Biochemist: What is the target, and where does the binder sit on it?

Structural biologist: It is an SRPBCC family protein from Actinomycetota, possibly one domain of it. The site combines an exposed strand near the N-terminus, a largely hydrophobic helical stretch with its neighboring loops, and part of the C-terminal helix. Both the complexes and the binding outcomes are computed, with nothing measured.

Biochemist: The target sequence is: MSAVRATIDLPADPQRVWDVIMDPHQLERWVTIHRELCSVDDGPPAKGFTMEQRMSIRGAPVTITWEIDELDPPRRATWNGAGPARATAFIEYALEEIPEGTRFHYTNDFTPPGGVIGRVASRALMGGVPDREAAASLERLRALLAAD

The starting design, a 93-residue minibinder, is: DTRDVTIDANGNATYRNSNGQSDDPEDMLKEVEKEGENYTVESVKAAIEFMQWELKAREEASKEGDTPDMRFFRFLFRQVLRILRRILRRLLQ

What does G11W do, in the binder's second strand?

Structural biologist: Predicted affinity is far lower than for the start. Binder G11 only grazes target E139 and R142, and with tryptophan the binder cannot be placed reliably. The ring may not fit, or the fold may need glycine's flexibility.

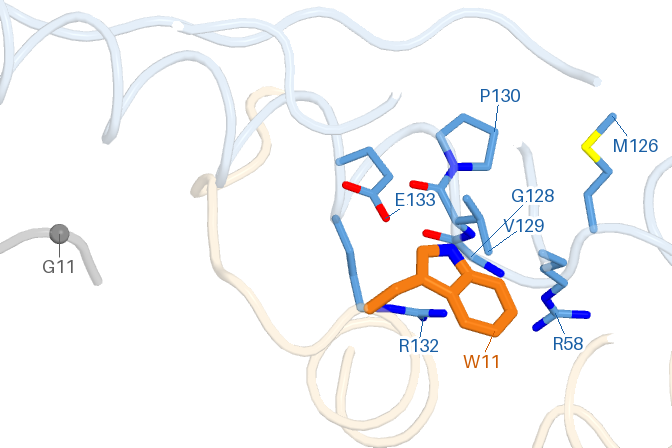
G11W laid onto the earlier pose, with the old residue gray, the new one orange and target residues including P130, R132 and E133 blue. Only one of the repeated predictions is pictured each time, with dashes for its possible hydrogen bonds; the text counts only contacts that most of the models share.

Biochemist: And F50Y, in the second helix?

Structural biologist: Predicted binding is about the same. Binder F50 nestles among target A85, A87, F110, P112 and P113. Tyrosine keeps these contacts except F110, suggesting that the patch accepts either aromatic ring. The start remains the best design so far.

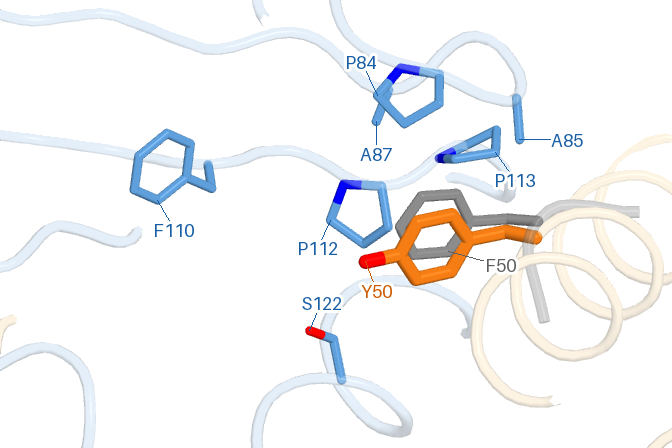
F50Y among target A85, A87, F110, P112 and P113.

Biochemist: How does Q21R/V80K fare?

Structural biologist: It underperforms the start in silico, and its placement is uncertain. Binder Q21, in a loop, hydrogen bonds to target R123, while V80, in the third helix, rests against target A121 and L125. Arginine could repel R123, and lysine would bring charge into a nonpolar contact, so either might be responsible.

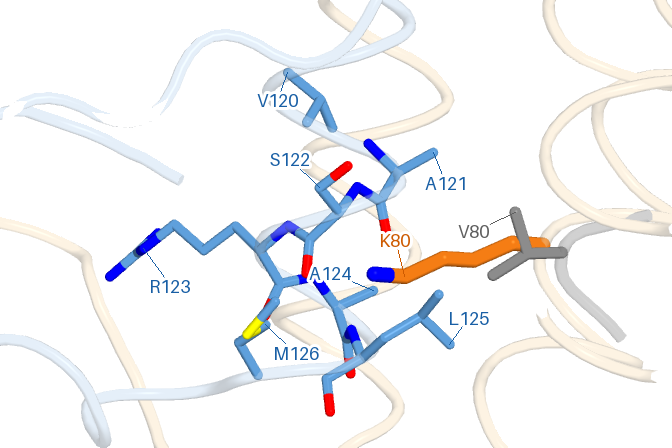
V80K laid onto the earlier pose, near target A121, A124 and L125.

Biochemist: What about D1S, at the binder's N-terminus?

Structural biologist: Predicted affinity is essentially unchanged. The aspartate only brushes target S2 and A3, whereas serine makes backbone hydrogen bonds with target M1 and A3. Bonds between mobile chain ends may be worth little, and the mutation is not kept.

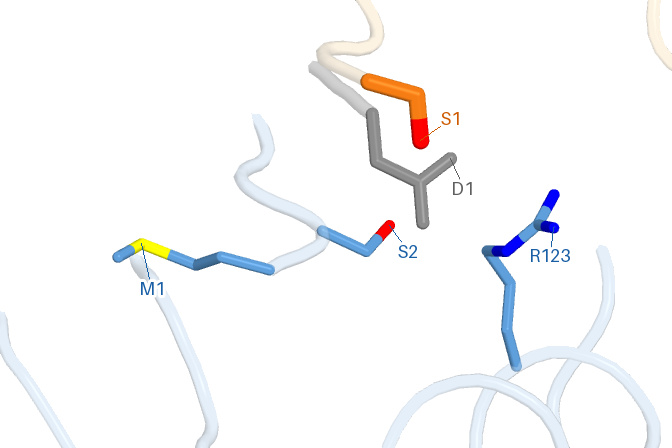
D1S beside target M1, S2 and R123.

Biochemist: What happens with S22E/M28D?

Structural biologist: Predicted binding is weaker, with no dependable pose. In the start, binder loop residue S22 lies at the fringe of target R123, and M28, in the first helix, leans on target R123 and A124. Acids near arginine sound attractive, but partly burying aspartate could cost more than it returns. The two effects cannot be separated.

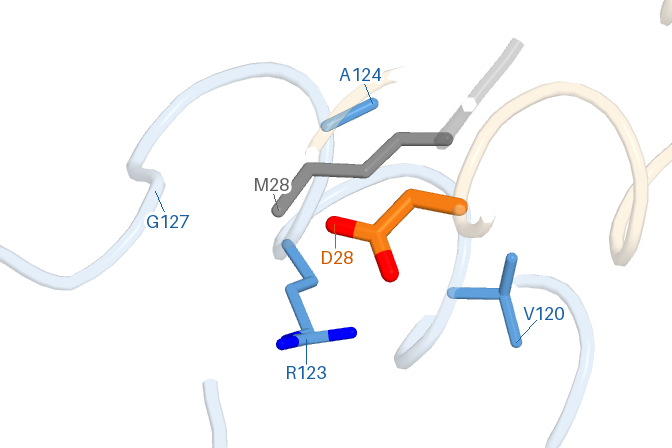
M28D laid onto the earlier pose, near target V120, R123 and A124.

Biochemist: And M28G/F77L?

Structural biologist: Predicted affinity increases greatly, making this the best design so far. Binder G28 gives up methionine's packing and only skims target A124. In the third helix, L77 contacts target L125 as phenylalanine does, and binder M70 gains a contact with target G59. Less bulk may let the helices settle more comfortably, though neither mutation can be credited alone.

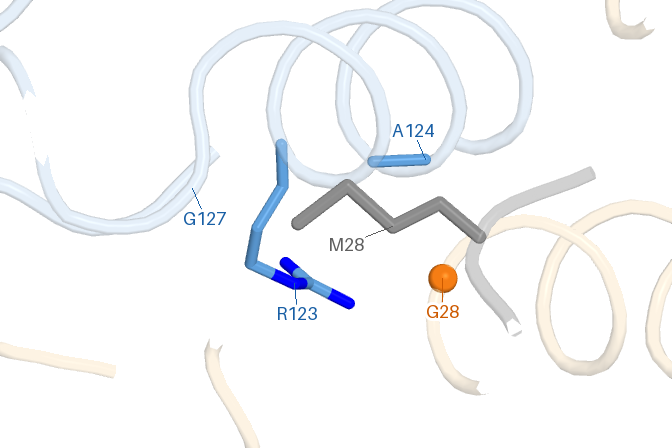
M28G beside target R123, A124 and G127.

Biochemist: With those carried forward, what does Y39A do?

Structural biologist: It outperforms that design by a wide margin in silico and is kept. Binder Y39, in the loop between the first two helices, touches target V116 and I117. Alanine retains I117, while binder E35 picks up both target residues and binder L76 reaches target L125. Removing the ring plausibly lets its neighbors approach.

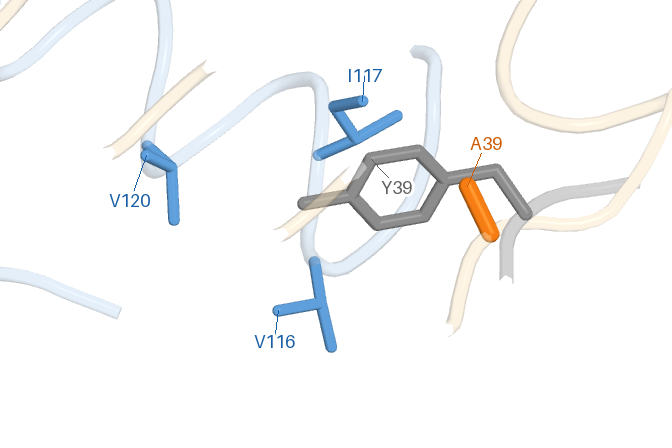
Y39A near target V116, I117 and V120.

Biochemist: How about M51F/R58I, both in the second helix?

Structural biologist: Predicted binding is stronger, and both join the best design so far. Binder F51 keeps methionine's contacts with target A121 and L125 and adds S122. Binder R58 hydrogen bonds to the backbone of target I57 and R58; isoleucine loses those bonds but lies against target G59 as well as A60. Nonpolar packing seems to suit this region, although each mutation's share is unknown.

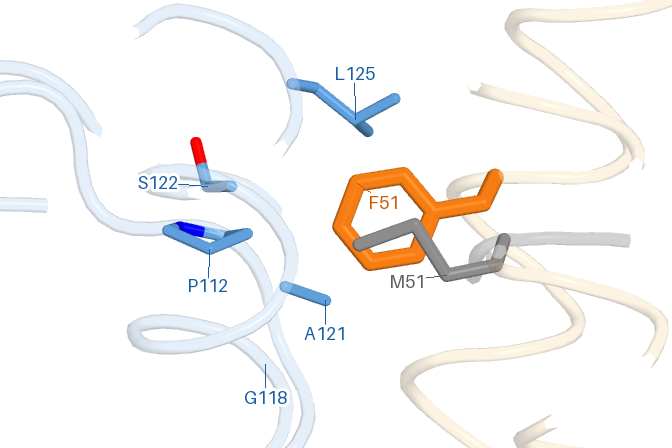
M51F facing target A121, S122 and L125.

Biochemist: What comes of D4T/A47Y?

Structural biologist: Predicted affinity decreases sharply. In the binder's first strand, T4 loses aspartate's salt bridge to target R5. In the second helix, A47 sits lightly by target P113, G114, I117 and G118; tyrosine presses against them and hydrogen bonds to the target backbone from P112 to G115. Meanwhile, binder V5, A9 and V44 lose contacts. The ring may wedge the partners apart, but the missing salt bridge could also matter.

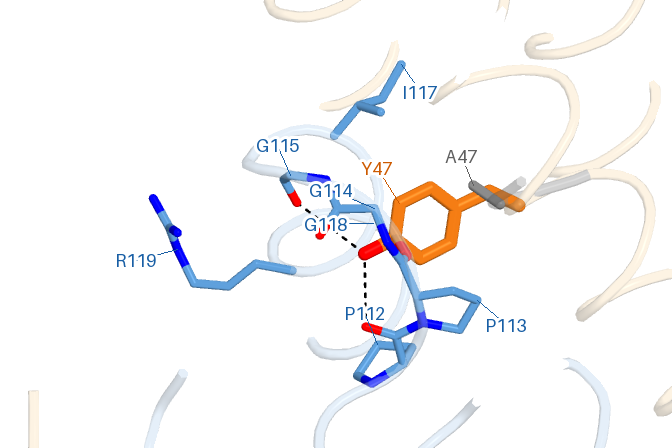
A47Y against target P112, P113, G114, G115, I117 and G118.

Biochemist: And E35V, in the first helix?

Structural biologist: It is level with the best design so far in silico. Binder V35 keeps glutamate's contacts with target V116 and I117 and adds V120, while binder A39 loses target I117. The gains and losses may cancel, and E35 stays.

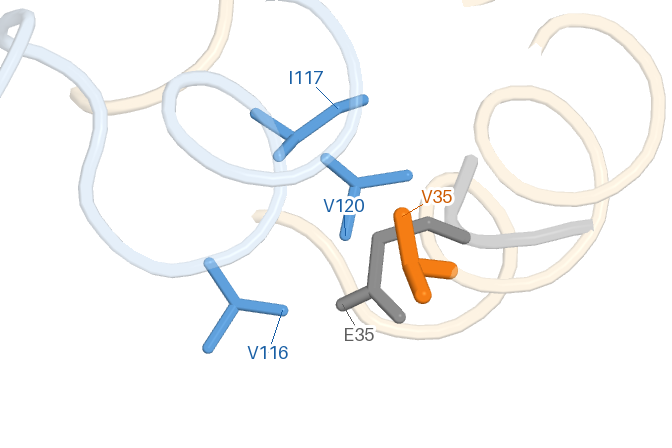
E35V alongside target V116, I117 and V120.

Biochemist: What does V5W do in the first strand?

Structural biologist: Predicted affinity hardly moves. Binder V5 pairs through its backbone with target R5 and T7 and touches A6 and D131. Tryptophan makes no consistent contact, and binder R3 loses its backbone pairing too. The contacts do not explain why this costs so little. V5 is retained.

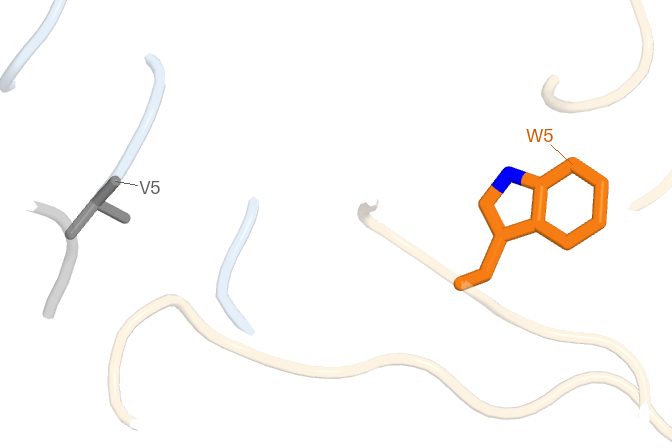
V5W with the old binder laid onto the new pose and no target residue close enough to draw.

Biochemist: And A46T, in the second helix?

Structural biologist: There is no real change in predicted binding. Binder A46 rests on target P113, and threonine extends that contact to G114. A slightly larger side chain apparently fits without helping, so alanine stays.

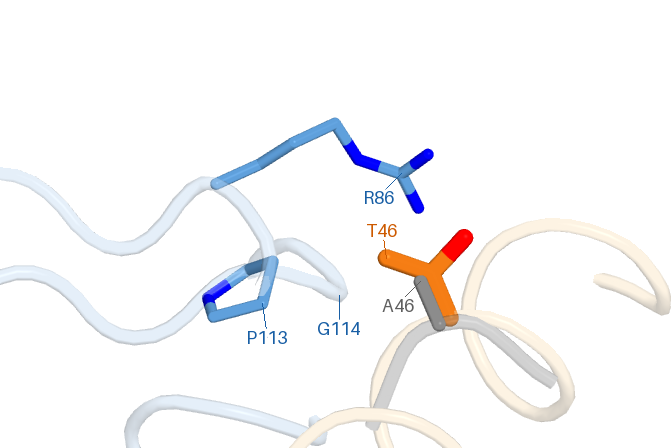
A46T near target R86, P113 and G114.

Biochemist: How does I7R/I87T compare?

Structural biologist: The design performs about equally in silico and is not adopted. Binder I7 pairs with the backbone of target T7 and tucks against I8, A135 and L138, while I87, in the third helix, grazes target I117. Neither replacement holds a stable contact, and binder R3 again loses its pairing. The unchanged outcome is hard to explain from these losses.

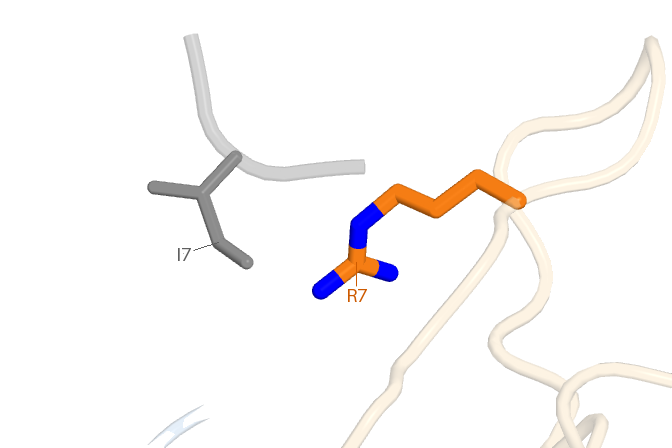
I7R with the old binder laid onto the new pose and no target residue within drawing distance.

Biochemist: What about W53V, in the second helix?

Structural biologist: Predicted affinity is similar. Binder W53 lies against target V62 and P84, whereas valine scarcely reaches P84. The large ring seems to contribute little, but replacing it brings no advantage, so it stays.

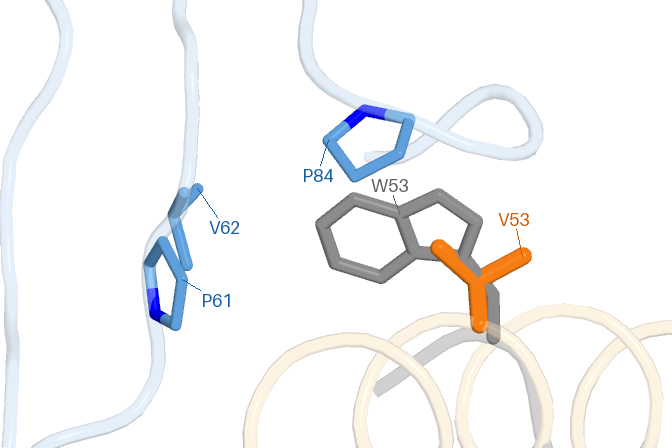
W53V near target P61, V62 and P84.

Biochemist: And V5Q?

Structural biologist: Predicted binding holds steady, and the mutation is not kept. Glutamine loses valine's pairing and packing, leaving a glancing contact with target R5, and binder R3 comes unpaired. Together with V5W, this suggests that the predictions depend little on this strand pairing.

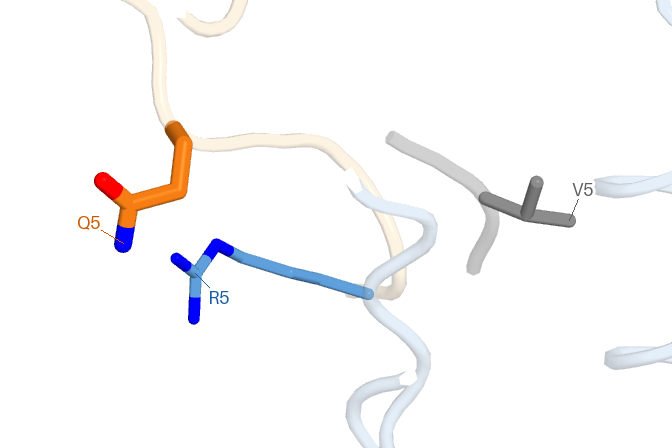
V5Q near target R5, with the old binder laid onto the new pose.

Biochemist: What is the result of P25V/L84V?

Structural biologist: Predicted affinity is lower. Binder position 25, in the first helix, only brushes target A124 with either residue, and V84, in the third, still meets target I117 as leucine does. However, binder V32, E35 and V44 all lose I117. The shorter side chain may loosen that cluster, or replacing proline may shift the first helix.

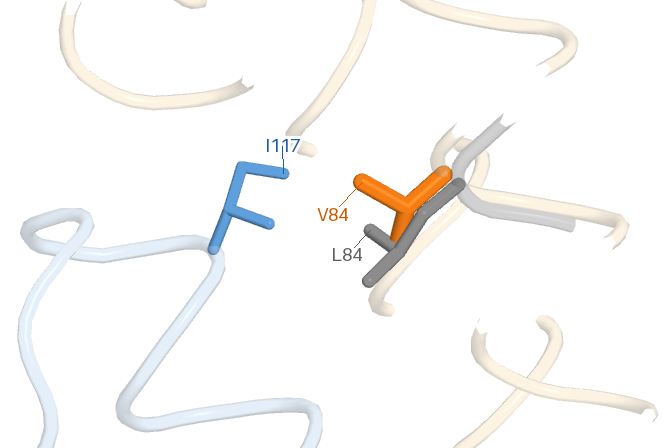
L84V beside target I117.

Biochemist: And Q21E/D69E?

Structural biologist: In silico it roughly matches the best design so far, which stays in place. Binder E21 trades glutamine's hydrogen bond to target R123 for a salt bridge and also bonds to target S2. In the third helix, E69 keeps aspartate's salt bridge to target R58 and adds packing there. Competition from water may limit the value of these polar contacts.

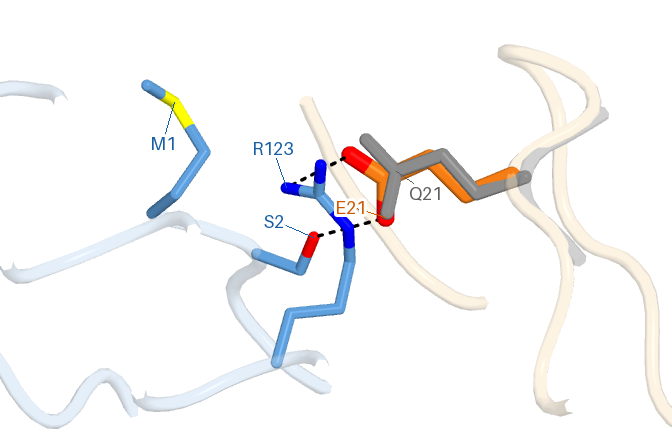
Q21E near target M1, S2 and R123.

Biochemist: Which design comes out best overall?

Structural biologist: The one carrying M28G/Y39A/M51F/R58I/F77L, with far higher predicted affinity than the start and a confidently modeled interface. Its sequence is: DTRDVTIDANGNATYRNSNGQSDDPEDGLKEVEKEGENATVESVKAAIEFFQWELKAIEEASKEGDTPDMRFFRFLLRQVLRILRRILRRLLQ

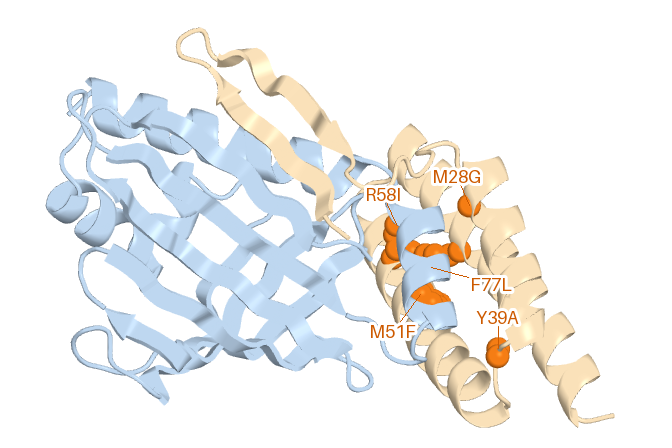
The whole final complex, with the target pale blue, the binder pale orange and side chains that differ from the start as orange spheres.

Biochemist: So what does this target want from a binder?

Structural biologist: The predictions favor close nonpolar packing without crowding. That means an aromatic ring at binder position 50 beside target P112 and P113, and hydrophobic residues at 51, 73, 77 and 80 around target L125. Binder V32, V44 and L84 enclose target I117, and I58 covers target G59 and A60. A small residue is favored at 39, the only gain traced to a single mutation; G28 with L77, and F51 with I58, are supported as pairs.

Binder R3, V5 and I7 pair with the target's strand, but predicted affinity survives disrupting that pairing, and extra polar contacts at the rim add little. The predictions argue against tryptophan at binder position 11. From paired mutations, they also caution against aspartate at 28, positive charge at 21 or 80, a bulky ring at 47, losing the acid at 4, and valine at 25 or 84.